Mutating a nanobody against an HMG box protein

The target is an HMG box domain-containing protein from Diversispora epigaea, possibly a single domain of it: MNSFDTLLANINRNNIHPPPEIEEVLNFFNSKKPMRDYNRCHTYKIFRYSVAKECKRIGEFNAILIGRTTNHLWNTSTSQEKAEYFNLAQRLYKKNKIYPTRRSSERKSITTVI

The starting binder is a nanobody, numbered sequentially along its chain: QVQLQESGGGLVQAGDSLRLSCAASGRYSNTMRKGWFRQAPGKEREFVAASRRLTLAPDSVKGRFTISRNNAKNTVYLQMNSLKPEDTAVYYCVANKSWGRSLNSPGASGGYWGQGTQVTVSS

In silico complex, binder last:
């Protein structure tokens, strides 16, 4: 069994569907650089966040494998499951339009050990 | 064939440190990669750290936990600093020949698991 098949077998879909609460998504994206373009937060980026979180819970951190897994799980998601992620993306976009986007903060990114 | 014995858990206050130990025994146990998972009440088990993959950790523990080993004692350690109530969990040592090799998931290939040691962090 290859690493991709093994990862898929251990994924708990209930950790991916339904989508996370909007506050969790906001906290995640606000912690990233560049802190800003939530006006363009795509449905796929939110879905990838959920898949990556589940992969990392299992102990898989390889970005290429996470990306392949994200694509596979999206393509095998139901229309309702995809719509729920689309709804979350729309709510995130609307939240950014109603409240002013925070000015970019100069957080130091330390990408060494961790 | 492989036995893992965790020790070092206990009740501590937020901000404290603890060091967990996992002593391994059994044939070929010294060639297996070892690491730590934890399970908080009502939650699924989650990966914490793996030997020889020191840069891999969940965001919730990054910068606070480190893994090390003493090969002569066939023991791995989890040093946990700046403990938070959210770190309250049973901590498991896991040994797996495939773990951390290639792209295999640590829990997927039937690793050996210790019985766990309770860590409780009060506020």
């Amino acid at each position: 069994m290859n690493s991709f098949d093994t990862l898929l077998a251990n994924i708990n879909r209930n950790n991916i569907h339904p989508p996370p609460e909007i506050e969790e998504v906001l906290n995640f994206f606000n912690s990233k650089k560049p802190m800003r373009d939530y006006n363009r937060c795509h449905t796929y980026k939110i879905f990838r966040y959920s898949v990556a979180k589940e992969c990392k819970r299992i102990g898989e951190f390889n970005a290429i494998l996470i990306g392949r897994t994200t694509n596979h799980l999206w393509n095998t998601s139901t229309s309702q499951e995809k719509a729920e992620y689309f709804n979350l993306a729309q709510r995130l976009y609307k939240k950014n339009k109603i409240y002013p986007t925070r000015r970019s903060s100069e957080r130091k990114s330390i990408t060494t050990v961790i | 064939q492989v036995q893992l014995q965790e020790s070092g858990g206990g009740l501590v206050q937020a901000g404290d440190s603890l060091r967990l130990s996992c002593a391994a025994s059994g044939r070929y146990s010294n060639t297996m990669r070892k690491g730590w998972f934890r399970q908080a009440p009502g939650k699924e088990r989650e990966f914490v750290a793996a030997s020889r993959r020191l840069t891999l950790a969940p965001d919730s523990v990054k910068g606070r936990f480190t893994i090390s080993r003493n090969n002569a004692k066939n023991t791995v350690y989890l040093q946990m600093n700046s403990l938070k109530p959210e770190d309250t969990a049973v901590y498991y040592c896991v040994a797996n020949k495939s773990w951390g090799r290639s792209l295999n998931s640590p829990g997927a290939s039937g690793g050996y698991w210790g019985q766990g040691t309770q860590v409780t962090v009060s506020s």

All structures and changes in binding described here are computed predictions, and none has been confirmed by measurement.

The first variant mutates the binder's Ala57 to Tyr, in CDR2. With this mutation in place, the binder is predicted to outperform the starting design. Ala57 makes no lasting contact with the target, whereas tyrosine just reaches the target's Phe61. A ring near an exposed phenylalanine may help cover it, though so light a touch is only a partial explanation. This variant becomes the parent, the best design so far and the base for further mutations.

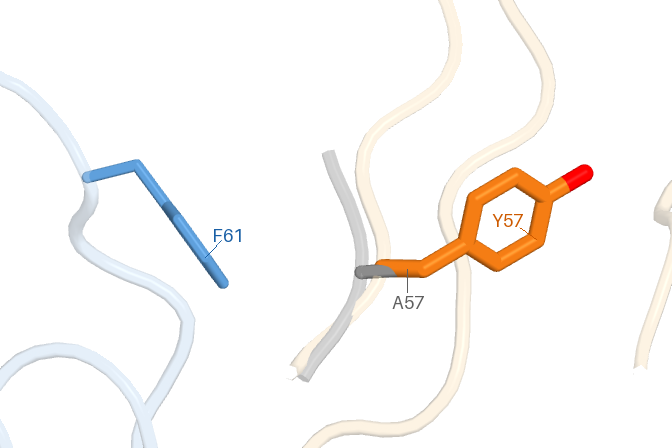
Ala57 to Tyr beside the target's Phe61, with the old side chain gray, the new one orange and target residues blue. Here and below, any dashes link polar atoms that lie close in one sampled model; a bond that most other predictions lack is treated as absent in the text.

Next come Arg33 to Thr in CDR1 and Ser105 to Phe in CDR3. After these mutations, the binder is predicted to bind tighter. Position 33 stays off the target with either residue. Ser105 only grazes the target's Ile58, while phenylalanine rests against its Gly59. Glycine leaves backbone exposed for a flat ring to lie on, which may explain the gain, but the two mutations are not tested separately. Both are carried forward.

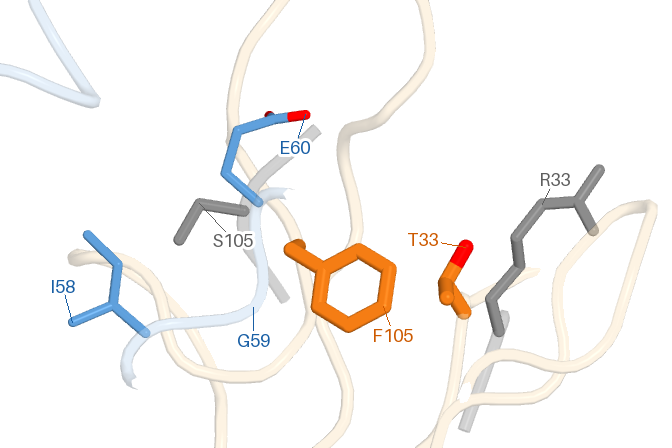
Ser105 to Phe and Arg33 to Thr, with the target's Ile58, Gly59 and Glu60.

Another variant combines Pro58 to Val in CDR2 with Phe105 to Arg. By the model's reckoning, it is a far weaker binder than the parent, and it has no reliable pose. In the parent, Pro58 brushes the target's Phe61 and Phe105 covers its Gly59. Losing proline's rigidity or trading the ring for a charge could each be responsible. The parent stays.

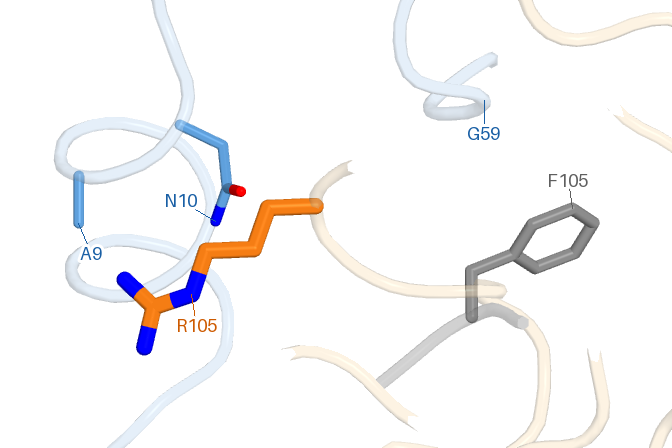
Phe105 to Arg, laid onto the parent's pose, near the target's Ala9, Asn10 and Gly59.

With Ser102 mutated to Ile in CDR3, the binder is predicted to underperform the parent by a wide margin. Ser102 lightly touches the target's Ser3, and the variant cannot be placed with confidence. A bulky, branched side chain may not suit this polar spot, or it may distort the loop. Serine is kept.

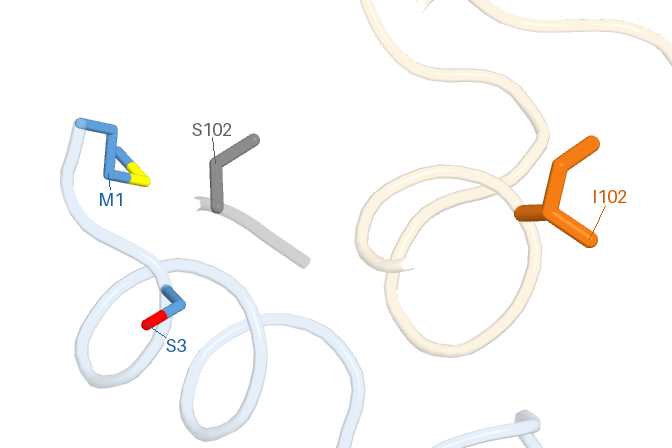
Ser102 to Ile, laid onto the parent's pose, near the target's Met1 and Ser3.

After Tyr57 to Phe and Leu103 to Tyr, the binder is expected to bind more loosely. Phe57 grazes the target's Phe61 just as tyrosine does. In CDR3, Leu103 lightly touches the target's Ser3, Ile58 and Glu60, whereas Tyr103 leans on Ser3 alone. The cost could come from that narrower reach or from the missing hydroxyl at 57. Neither mutation is kept.

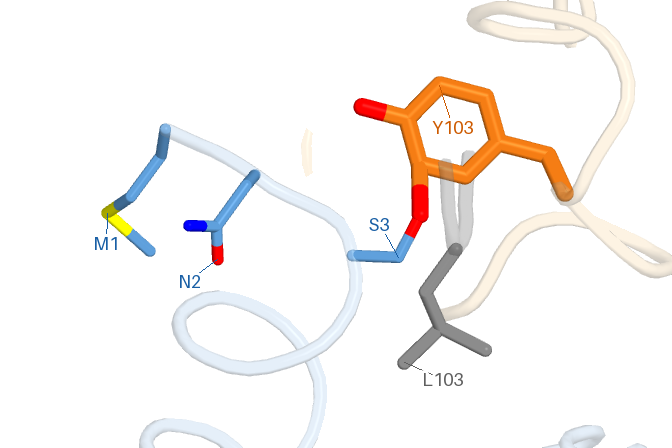
Leu103 to Tyr near the target's Met1, Asn2 and Ser3, with the parent laid onto the new pose.

The next variant changes Leu103 to Pro. The model rates it a much weaker binder than the parent and finds no dependable pose. Proline restricts the backbone and removes its amide hydrogen, so the loss may reflect a misshapen CDR3 more than the absence of leucine's light contacts. Leucine stays.

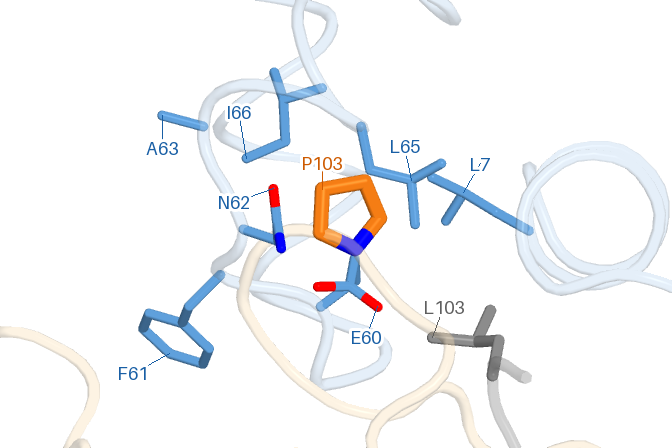
Leu103 to Pro, laid onto the parent's pose, with target residues including Leu7, Glu60, Phe61 and Ile66.

With Tyr57 to Asp and Arg101 to Asp in place, the binder is predicted to fall far behind the parent. Asp57 loses touch with the target's Phe61. In CDR3, Arg101 skims the target's Ser3, while Asp101 skims its Asn62 instead. Removing the ring may hurt, as may adding negative charge near a surface that carries Glu60. Both mutations are dropped.

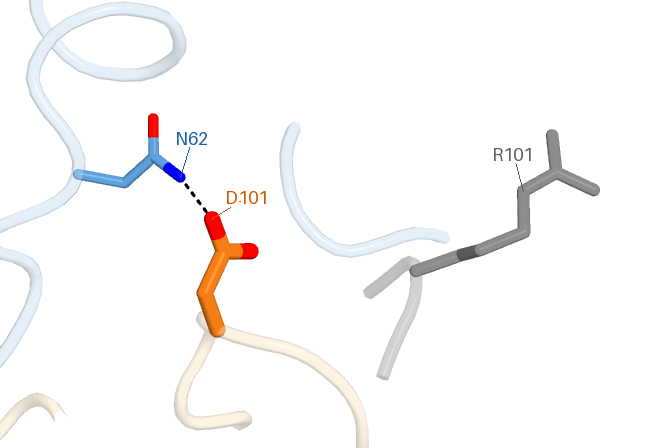
Arg101 to Asp near the target's Asn62, with the parent laid onto the new pose.

After Ala108 to Ser and Ser109 to Thr, both in CDR3, the binder is expected to bind about as before. Ala108 brushes the target's Thr6 and Asn10, and serine there forms a hydrogen bond to Asn10. Thr109, meanwhile, gives up the faint contact Ser109 has with Asn10. The changes may cancel, or the new bond may merely replace one to water. The parent is unchanged.

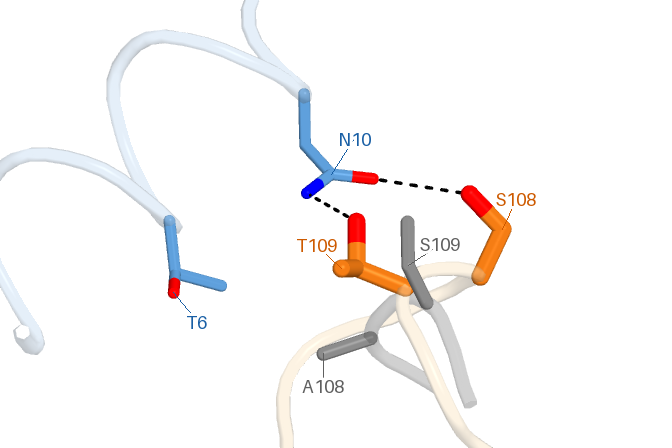
Ala108 to Ser and Ser109 to Thr, with the target's Thr6 and Asn10.

Mutating Leu103 to Ile gives, by the model's reckoning, about as good a binder as the parent. Isoleucine holds none of leucine's light contacts with the target's Ser3, Ile58 and Glu60. Those contacts therefore seem to matter little, and a similar aliphatic side chain may support the loop equally well. The parent keeps leucine.

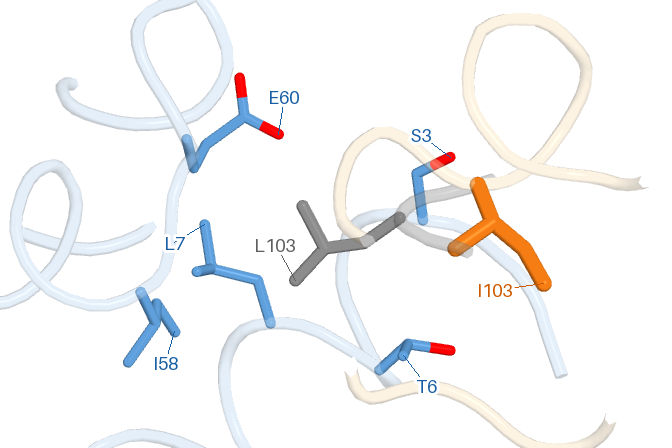
Leu103 to Ile, with the target's Ser3, Thr6, Leu7, Ile58 and Glu60.

With Leu56 changed to Ile in CDR2, the binder is predicted to roughly match the parent. Leucine in the parent only grazes the target's Phe61, while isoleucine sits more firmly against it. The two are alike in size and hydrophobicity, so the closer fit may bury little extra surface. The mutation is not adopted.

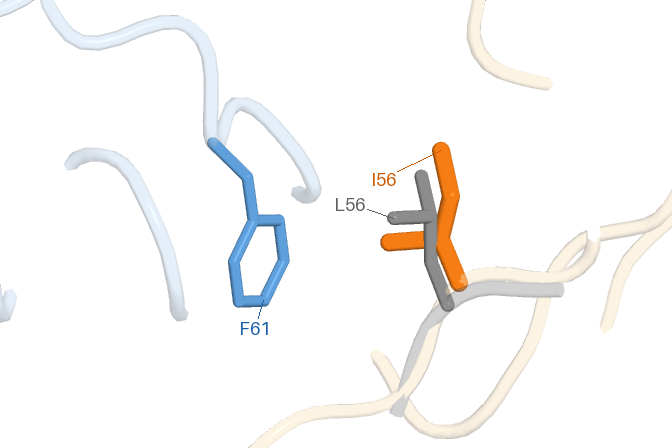
Leu56 to Ile beside the target's Phe61.

After Tyr57 to Trp and Leu103 to Asn, the model expects looser binding. The larger ring at 57 no longer holds contact with the target's Phe61. Asn103 trades leucine's light contacts for a backbone hydrogen bond to the target's Ser3, and the binder's Ser102 gains one too. These bonds apparently do not offset whatever the two substitutions cost. The parent stays.

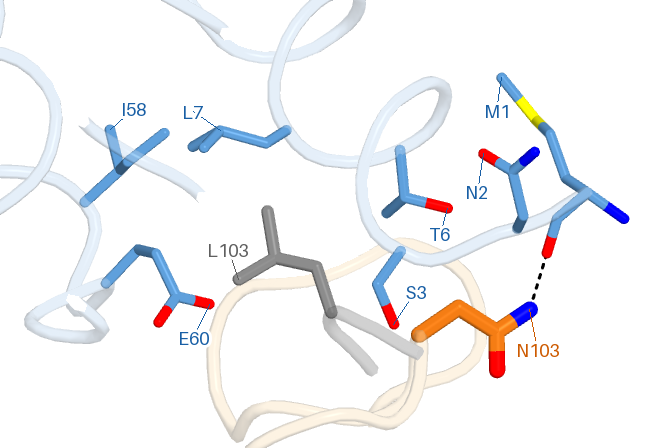
Leu103 to Asn, with target residues including Ser3, Thr6, Leu7, Ile58 and Glu60.

Another variant pairs Leu103 to His with Phe105 to His. It is modelled as a weaker binder than the parent. His103 makes no lasting target contact, and His105 only skims the target's Ile58, Gly59 and Glu60, where phenylalanine lies firmly on Gly59. Smaller and more polar than phenylalanine, histidine may cover this patch less well, although either mutation could be responsible. Both are dropped.

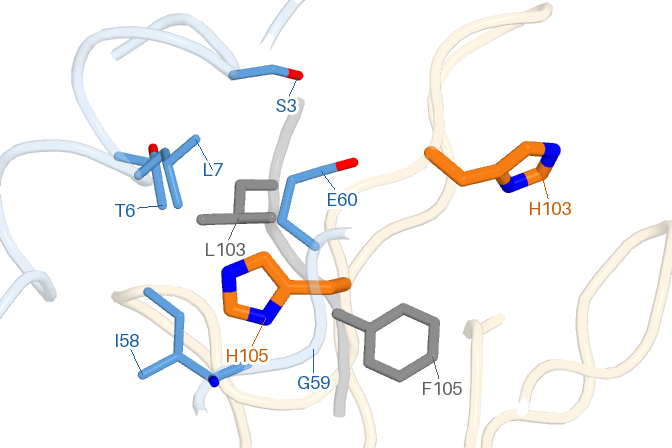
Phe105 to His and Leu103 to His, with target residues including Ile58, Gly59 and Glu60.

With Leu103 to Ile and Phe105 to Leu in place, the binder is predicted to be about level with the parent. Ile103 again stays off the target. Leu105 leaves the target's Gly59 and nestles against its Thr6, Leu7, Asn10 and Ile58. Since Ile103 alone is about neutral, this suggests that leucine's new packing is worth roughly as much as the ring's. The parent is retained.

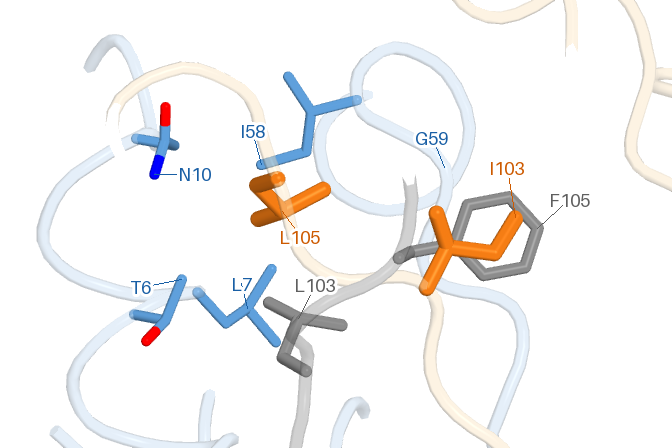
Phe105 to Leu and Leu103 to Ile near the target's Thr6, Leu7, Asn10, Ile58 and Gly59, with the parent laid onto the new pose.

After Leu56 to Tyr and Pro106 to Tyr, the binder is predicted to bind tighter, in a shifted pose. Tyr56 presses against the target's Phe61, which leucine only brushes. In CDR3, Pro106 has no lasting target contact, but Tyr106 settles against the target's Thr6, Leu7, Asn10, Ile58 and Glu60, and hydrogen bonds to Glu60. Tyrosine seems suited to this mixed patch, offering a ring for the nonpolar surfaces and a hydroxyl for the carboxylate. Neither mutation is tested alone, so the credit cannot be divided. This variant becomes the parent.

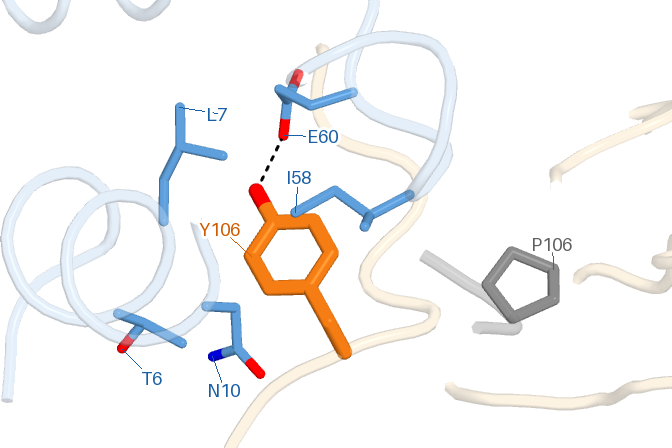
Pro106 to Tyr near the target's Thr6, Leu7, Asn10, Ile58 and Glu60, with the previous parent laid onto the new pose.

The next variant carries Tyr57 to Leu and Leu103 to Thr. By the model's reckoning, it is a weaker binder than the new parent. Leu57 grazes the target's Phe61 as tyrosine does. Leu103, which in this pose brushes the target's Gly59 and Phe61, gives way to a threonine that just reaches its Glu60. Such faint contacts do not clearly explain the decline. Neither mutation is kept.

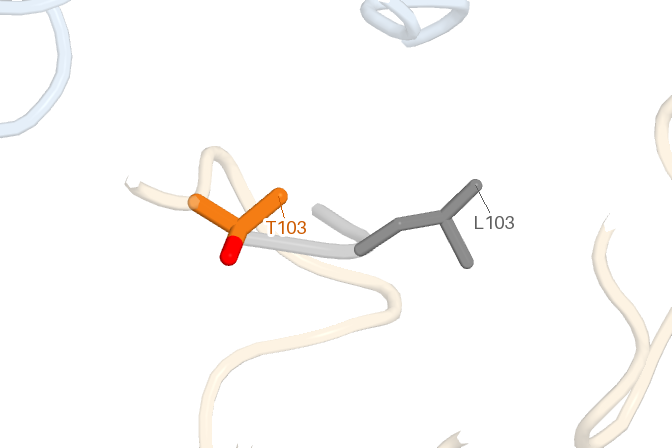
Leu103 to Thr, with the parent laid onto the new pose and no target residue near enough to draw.

With Arg53 to Thr in CDR2 and Leu103 to Ser in place, the binder is predicted to underperform the parent. Position 53 is off the target before and after. Ser103 exchanges leucine's light contacts with the target's Gly59 and Phe61 for a hydrogen bond to its Glu60. That bond may not repay the loss of a hydrophobic side chain, though an indirect effect from position 53 is also possible. The parent stands.

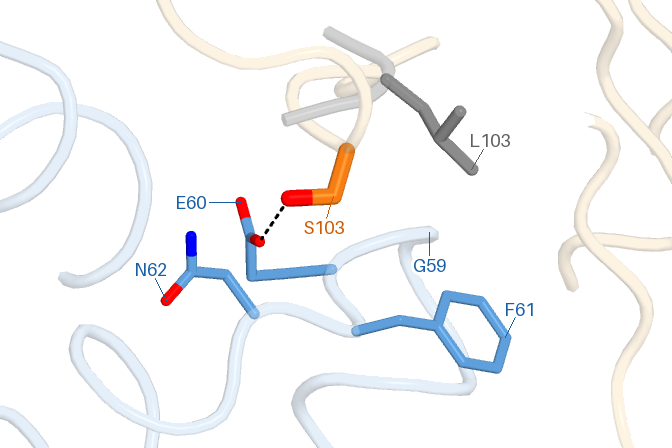
Leu103 to Ser, with the target's Gly59, Glu60, Phe61 and Asn62.

The best design carries Arg33 to Thr, Leu56 to Tyr, Ala57 to Tyr, Ser105 to Phe and Pro106 to Tyr. It is predicted to bind far better than the starting design, with moderate confidence in the modelled interface. Its sequence is: QVQLQESGGGLVQAGDSLRLSCAASGRYSNTMTKGWFRQAPGKEREFVAASRRLTYYPDSVKGRFTISRNNAKNTVYLQMNSLKPEDTAVYYCVANKSWGRSLNFYGASGGYWGQGTQVTVSS

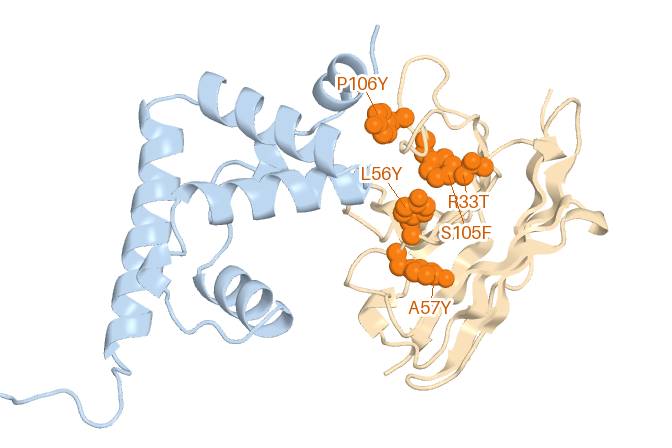
The whole final complex, with the target pale blue, the binder pale orange and the mutated side chains as orange spheres.

The predictions favor a binder that covers the target from Arg57 to Asn62, together with the helical Thr6, Leu7 and Asn10. The binder's framework, never mutated here, supplies much of the contact. Its Phe37 meets the target's Ile58, and its Phe47 lies against Arg57, Gly59 and Phe61. Its Arg45 and Phe47 make backbone hydrogen bonds with the target's Arg57. Its Glu44 forms a salt bridge with that arginine and hydrogen bonds to Asn12 and Asn15, despite the like charge of the target's nearby Glu54.

In the binder's loops, the predictions favor tyrosines at 56 and 57 beside the target's Phe61, and a tyrosine at 106 that combines packing with a hydrogen bond to the target's Glu60. They also favor keeping Arg101 against the target's Asn62, the small Ser102 bonded to its Glu60, and leucine or isoleucine at 103. Phenylalanine or leucine serves at 105, at least before the pose shifts.

The clearest mutations to avoid are isoleucine at 102 and proline at 103, each strongly disfavored on its own. Aspartates at 57 and 101, polar residues at 103, and arginine or histidine at 105 also appear in variants predicted to be weaker, though always alongside a second mutation. An extra hydrogen bond is no guarantee of a predicted gain, and every improved variant brings an aromatic ring to the target.